# Pairing a strand and covering a helical surface on a Paenibacillus protein

An exposed strand offers backbone hydrogen bonds that almost any sequence can make, while the helices beside it present a particular mix of rings, aliphatic groups and carbonyls. A binder has to fit both at once and make up for the water it displaces. That was the problem posed by this site on a sigma factor-like helix-turn-helix DNA-binding protein from Paenibacillus.

Target sequence: MHSAINSAGLTDRQTEAIAWVYGVDLTQERAAAIMGVLRQTVAKLADEAVDKIAAVYQRWDYGEVTCEYSETSQQAA

Starting minibinder, 72 residues: SEEIRTKTMTFRLKKRGKEATVIIRRIRDRIIATIEFKGERRIYRYENPSPIEALDIQDYIMFIANRIIRNN

Co-folded model of the target and the binder:
Amino acid sequence: MHSAINSAGLTDRQTEAIAWVYGVDLTQERAAAIMGVLRQTVAKLADEAVDKIAAVYQRWDYGEVTCEYSETSQQAA
Amino acid sequence: SEEIRTKTMTFRLKKRGKEATVIIRRIRDRIIATIEFKGERRIYRYENPSPIEALDIQDYIMFIANRIIRNN
């Protein structure tokens, strides 16, 4: 069974962005440096990617599916 | 000081007048996934997943959430 990401029809840039930030778990800033784009561009690509991924789950009859992606950081004591 | 980053995907599934919330957190070298449904939580923990495993985990958790909505 292919994953939802493989069924989402992502562009090459959307795929790369989500692979770096979610798959490898890099920050958006590091992914942006690797991809040669701005951090905001990575954020936009990731947002577009998760919207398309949610649409896959809707096509699989999981109901009305929405997804929100966020990244936070905290200093450890 | 050490910086801790958390990446969160929150899926909301609405079906048949019911709603499930799936929260998938990537924190340190773990995935912690939570399915919330009718005030109950199921928690799944995965250590050091590879990039492929992270995607498989997401699909698996979503499959479970859909089954919970269908069966309850």

The binder's first strand ran antiparallel to target residues Glu64 through Ala76, and its helix lay across target Tyr22, Tyr57 and Tyr62. All structures and effects on binding were computed, not measured. Each trial made substitutions in the best binder so far, called the template, and was compared with it.

## Trial 1: I4P, M9Q, A54R, D59E

On the binder's strand, Ile4 touched target Ala76, and Met9 lay against target Tyr22, Cys67 and Tyr69. On its helix, Ala54 met target Tyr22, while Asp59 hydrogen-bonded to target Ala4 and Tyr57.

The variant ranked lower. Binder Arg54 gained a salt bridge to target Asp25, but Gln9 kept only target Tyr22, Glu59 lost the bond to target Tyr57, and the binder's first three residues lost their hydrogen bonds. Poorer packing and a frayed strand may both have contributed.

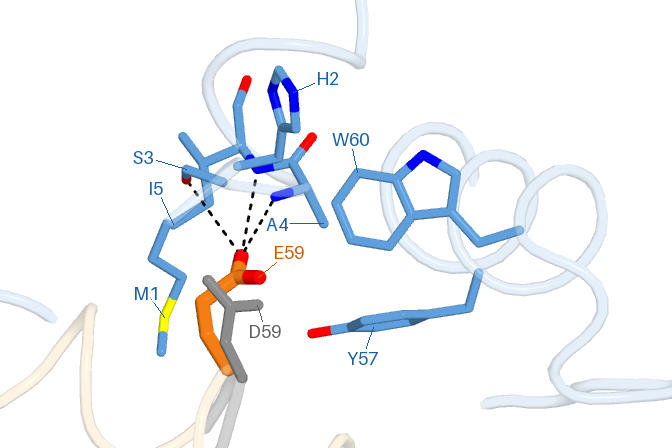
D59E, with the old side chain in gray, the new in orange, and target residues including Ser3, Ala4 and Tyr57 in blue. In every panel, a dashed line is a polar contact in that particular model; some don't hold up in repeat predictions, and the text doesn't count them.

## Trial 2: M9L, K15E, T21I

Binder Met9 was changed again, along with Lys15, which formed a salt bridge with target Asp61, and Thr21, which had no lasting target contact.

Predicted affinity hardly moved, and the template stayed. Leucine kept methionine's partners, while glutamate gave up the salt bridge. Unless the effects cancelled, position 9 tolerated another hydrophobic residue and the bridge was dispensable.

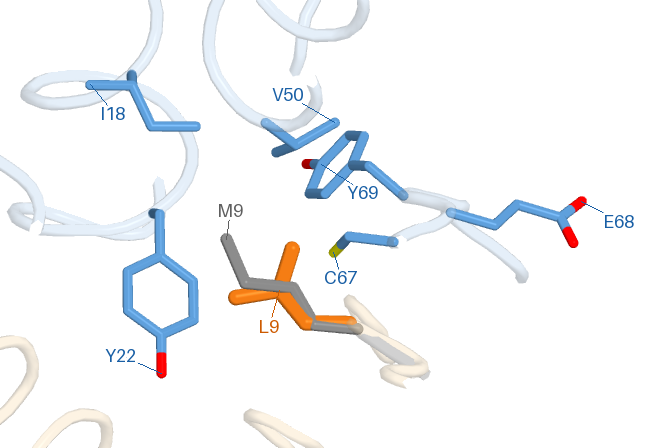
M9L among target Tyr22, Cys67 and Tyr69.

## Trial 3: N66H

Asn66, late in the binder's helix, rested against target Tyr62. Histidine was predicted to improve binding and entered the template. Its partner was the same, so the contacts offered no clear explanation, though an imidazole ring may fit against tyrosine better than an amide does.

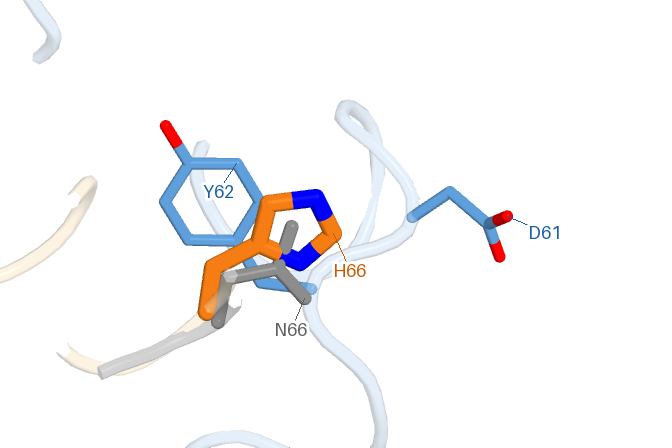
N66H beside target Asp61 and Tyr62.

## Trial 4: M9D, K14R, L55Q, F63Q

Binder Met9 and Leu55 both touched target Tyr22, with the leucine also reaching target Ile5. Binder Lys14 paired with the backbone of target Glu64, and Phe63 grazed target Tyr62.

Predicted affinity fell sharply, and the binder could not be placed reliably. Turning three hydrophobic side chains polar or charged probably undermined the interface or the fold.

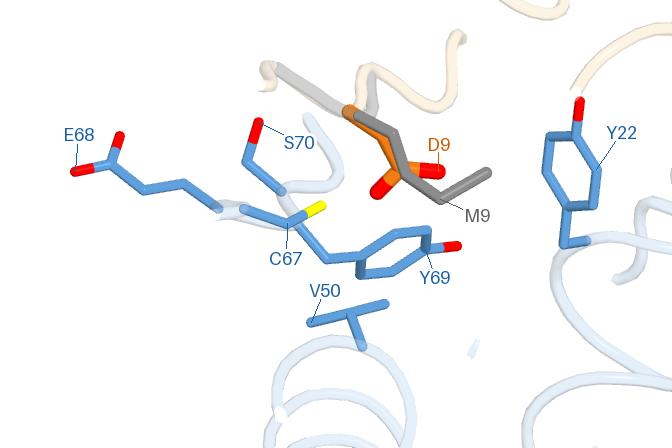
M9D overlaid on the earlier design's pose, near target Tyr22, Val50, Cys67 and Tyr69.

## Trial 5: I43T, A54T, L55F

Ile43, on the binder's fourth strand, made no consistent target contact. In its helix, Ala54 touched target Tyr22, and Leu55 touched target Ile5 and Tyr22.

This combination ranked higher and became the template. Threonine kept alanine's contact, and phenylalanine added target Ile18 and Gly23. Broader coverage of this nonpolar patch was a plausible cause, although the ring was not tested alone.

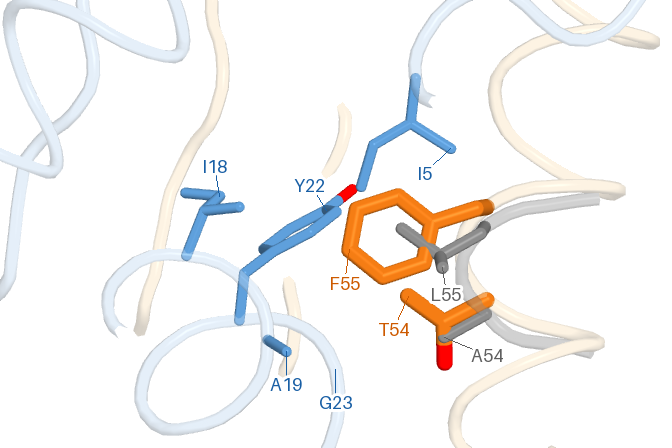
L55F and A54T against target Ile5, Ile18, Tyr22 and Gly23.

## Trial 6: T8I, R12F, K14R, D59E

Binder Thr8, Arg12 and Lys14 made backbone bonds to target Ser70, Thr66 and Glu64. Binder Asp59 touched target Ser3 and bonded to target Ala4 and Tyr57.

Together the substitutions were predicted to impair binding. The strand pairing survived, phenylalanine reached target Glu68, and glutamate kept both of aspartate's bonds but left target Ser3. Binder Phe55 lost target Ile18, so the longer acid may have nudged the helix.

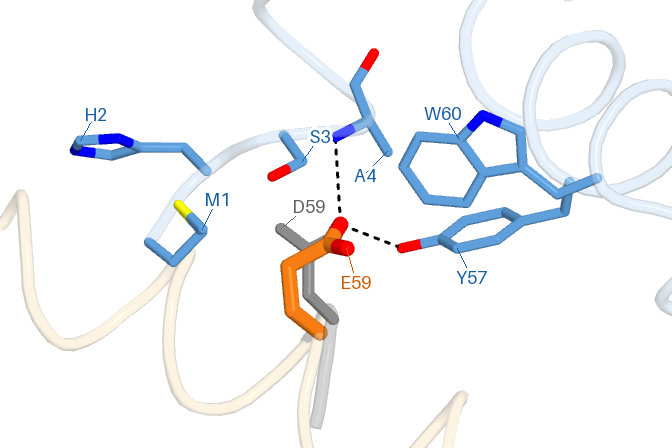
D59E near target Ser3, Ala4 and Tyr57.

## Trial 7: F55N

Binder Phe55 covered target Ile5, Ile18, Tyr22 and Gly23. With asparagine there, predicted affinity fell. The new residue touched only target Ile5, and binder Pro51 lost target Val24. A small polar amide apparently could not replace a broad hydrophobic face.

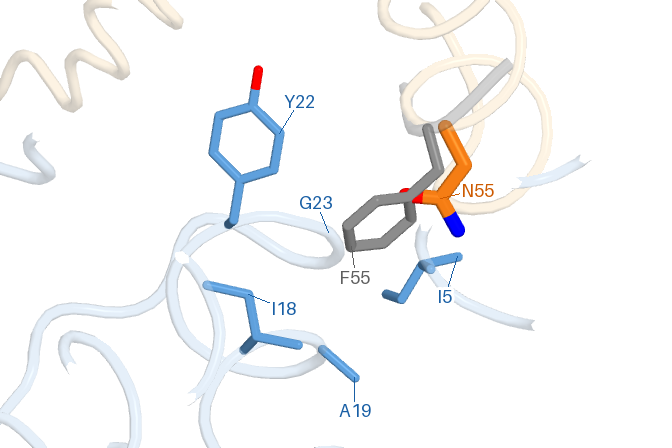
F55N facing target Ile5, Ile18, Tyr22 and Gly23.

## Trial 8: E3I, T10R, K15L, D56E

In the binder, Glu3 hydrogen-bonded to target Ser73, Thr10 paired with target Glu68, and Lys15 bridged to target Asp61. Binder Asp56 had no stable target partner.

Predicted affinity rose, and all four were carried forward. Isoleucine touched target Gln75, arginine preserved the backbone pairing, and leucine kept only a contact with target Gly63. The backbone of target Asp61 now bonded to binder Arg70, perhaps compensating for the missing lysine. No single substitution could be credited.

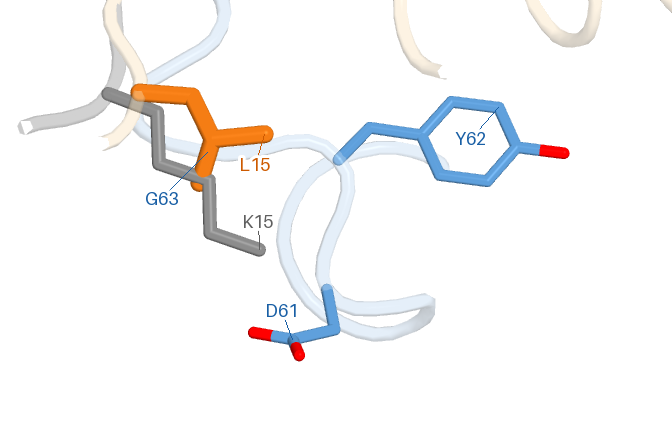
K15L beside target Asp61, Tyr62 and Gly63.

## Trial 9: K14R, I24L

Binder Lys14 paired with target Glu64, while Ile24, on the binder's second strand, only brushed target Tyr22.

The pair ranked higher, giving a new template. Both positions kept their contacts, and binder Leu13 regained a contact with target Tyr62 seen in the starting design. A subtle packing adjustment was possible, but its source was unclear.

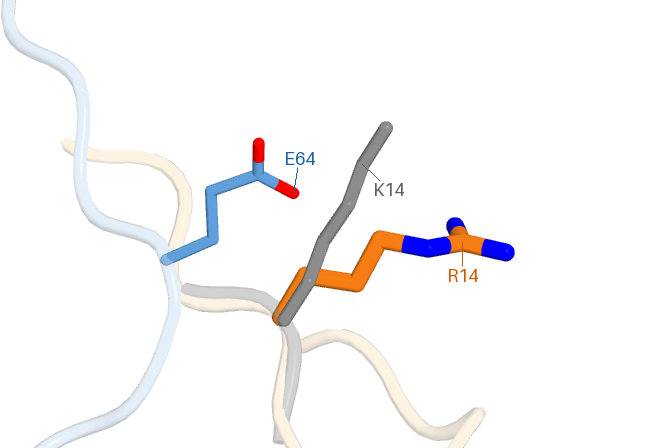
K14R opposite target Glu64.

## Trial 10: I3F, F11I

Binder Ile3 now skimmed target Ser73 through Gln75, and binder Phe11 lay against target Tyr57 and Cys67.

The result ranked far lower. Binder Phe3 touched target Gln75, but Ile11 failed to reach target Tyr57, and Met9 lost target Ile18 and Cys67. The ring at position 11 had spanned a target helix and strand, which a shorter, branched side chain probably could not do.

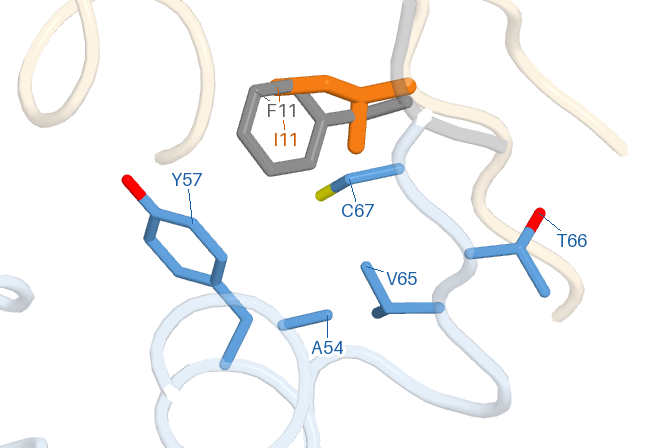
F11I near target Tyr57, Val65 and Cys67.

## Trial 11: E2R, L24Y

Binder Glu2 made a backbone bond to target Ala76, and binder Leu24 lay at the fringe of target Tyr22.

Predicted affinity dropped steeply. The new residues kept those contacts, yet binder Leu13 lost target Tyr62 and binder Phe55 lost target Ala19. A bulky tyrosine might have disturbed the binder's own packing, though the charge reversal could also have mattered.

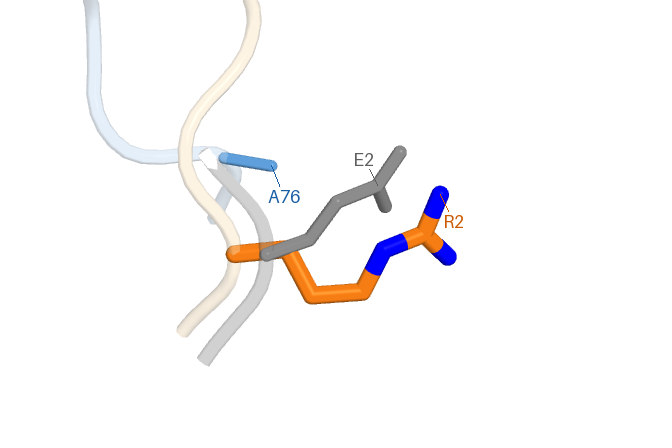
E2R next to target Ala76.

## Trial 12: S1R, F11Q, L24V, F55Y

In the binder, Ser1 bonded to target Gln75, Phe11 touched target Tyr57 and Cys67, Leu24 grazed target Tyr22, and Phe55 covered the patch around target Ile18.

These changes were predicted to impair binding severely. Tyrosine traded packing against target Ile18 and Ala19 for hydrogen bonds to their backbones. Glutamine lost target Tyr57, arginine lost serine's bond, and binder Met9 shed several partners. The new polar contacts seemingly did not repay the lost packing.

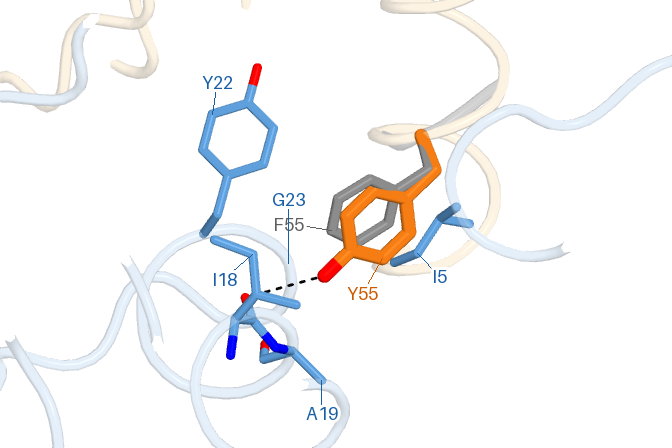
F55Y among target Ile5, Ile18, Ala19 and Tyr22.

## Trial 13: E2S, F11V, M62Q, R70E

Binder Glu2 and Arg70 bonded to the backbones of target Ala76 and Asp61. Binder Phe11 and Met62 both leaned on target Tyr57, with the methionine also touching target Tyr62.

The variant ranked far below the template and yielded no trustworthy complex. Loss of hydrophobic cover around target Tyr57 was one possible cause.

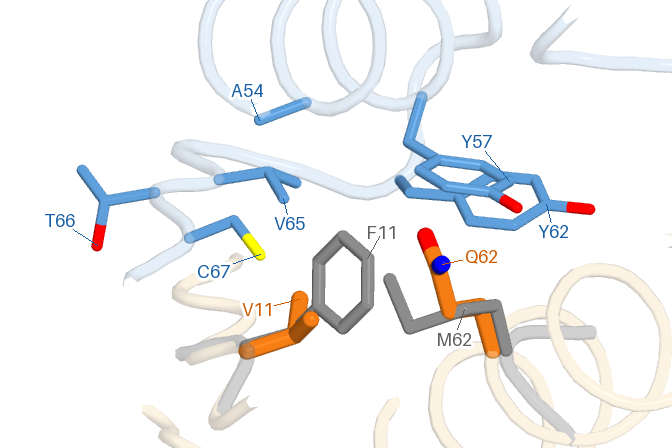
F11V and M62Q overlaid on the earlier design's pose, near target Tyr57, Tyr62 and Cys67.

## Trial 14: L24K

Binder Leu24 made only glancing contact with target Tyr22. Lysine alone caused a large fall in predicted affinity. It touched and hydrogen-bonded to that tyrosine, but binder Arg26 lost its bond to the same residue's backbone, and binder Met9 and Leu13 lost contacts too. Leucine probably supported the surrounding packing in a way that a charged residue could not.

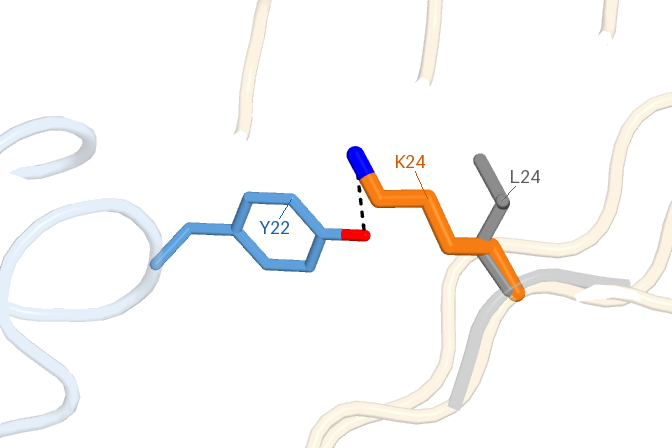
L24K beside target Tyr22.

## Trial 15: E2K, R26W, D59P

Binder Glu2 paired with target Ala76, Arg26 bonded to the backbones of target Tyr22 and Gly23, and Asp59 bonded to target Ala4 and Tyr57.

The design ranked much lower. Lysine kept the pairing, but tryptophan exchanged arginine's bonds for one to target Asp25, and proline lost aspartate's bonds. Binder Gln58 also stopped bonding to target Tyr57. Proline, which lacks a backbone NH, may additionally have distorted the helix.

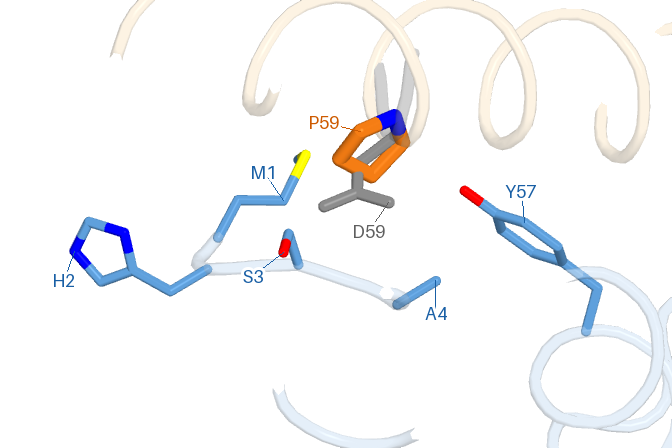
D59P near target Met1, Ser3, Ala4 and Tyr57.

## Trial 16: L24R

Binder Leu24, still at the margin of target Tyr22, became arginine. Predicted affinity plunged, despite a new salt bridge to target Asp25 and a bond to the backbone of target Tyr22. Binder Met9, Leu13 and Arg26 lost the same contacts as with lysine, again suggesting that a charge here disrupted more than it added.

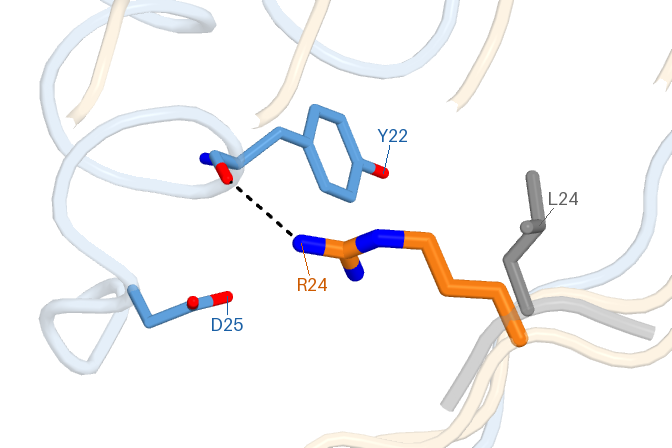
L24R with target Tyr22 and Asp25.

## Trial 17: P51A, M62W

In the binder's helix, Pro51 sat against target Gly23 and Val24, and Met62 against target Tyr57 and Tyr62.

A large loss of binding was predicted. Tryptophan added target Val65, but alanine lost target Val24, and binder Met9, Phe55 and Arg70 also lost contacts. A smaller residue at one end and a larger one farther along may have tilted the helix.

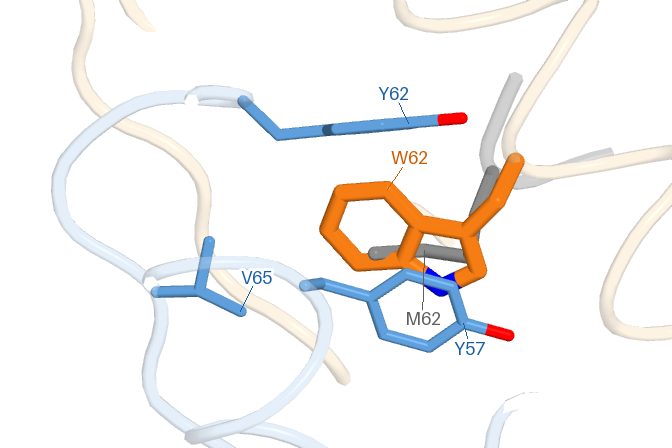
M62W against target Tyr57, Tyr62 and Val65.

## Trial 18: R10H, Q58E

Binder Arg10 paired with target Glu68, and binder Gln58 hydrogen-bonded to target Tyr57.

The variant ranked about level with the template, which was retained. Both bonds survived and glutamate also packed against the tyrosine, perhaps offsetting contacts lost by binder Met9 and Met62.

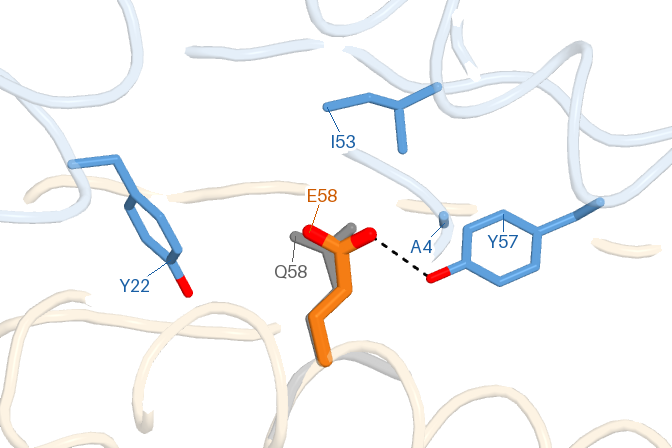
Q58E among target Ala4, Tyr22, Ile53 and Tyr57.

## Trial 19: R26N

Binder Arg26 bonded to the backbones of target Tyr22 and Gly23. Asparagine ranked lower. It held the first bond but not the second, and binder Leu13 lost target Tyr62. The shorter side chain probably lacked the reach to serve both carbonyls.

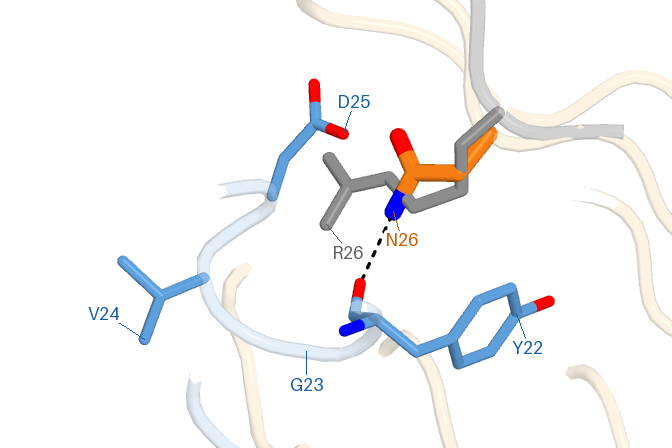
R26N beside target Tyr22, Gly23 and Asp25.

## The resulting design

The best design came from trial 9 and carried E3I, T10R, K14R, K15L, I24L, I43T, A54T, L55F, D56E and N66H. It ranked far higher than the start, with a confidently predicted interface.

Final sequence: SEIIRTKTMRFRLRLRGKEATVILRRIRDRIIATIEFKGERRTYRYENPSPIETFEIQDYIMFIAHRIIRNN

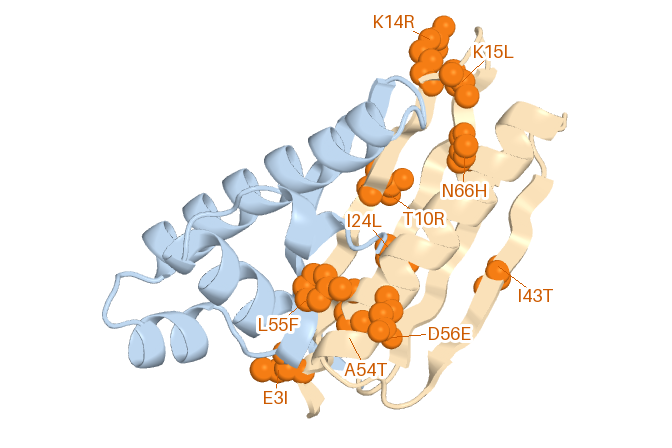
The final complex, with the target in pale blue, the binder in pale orange and side chains that differ from the start as orange spheres.

## What this target wants from a binder

The predictions favored a long strand paired with target Glu64 through Ala76, with hydrophobic side chains projecting toward the target's helices. That meant methionine, or possibly leucine, at binder position 9 and phenylalanine at 11, although both were only varied in combination. Position 10, which bonded through its backbone, was more permissive.

On the binder's helix, they favored phenylalanine at 55 over target Ile5, Ile18 and Tyr22, and histidine at 66 against target Tyr62. The best designs also kept binder Pro51, Asp59 and Met62, plus a hydrogen-bonding residue at 58 for target Tyr57. On the second strand, the preference was for leucine at 24 and a long hydrogen-bond donor, arginine, at 26.

The clearest things to avoid were positive charge at binder position 24 and a short amide at 26 or 55. Combined substitutions also argued against polar residues at 9, smaller residues at 11, glutamate or proline at 59, and tryptophan at 62. New salt bridges and hydrogen bonds did not raise predicted affinity when the packing around target Tyr22, Tyr57 and Tyr62 gave way.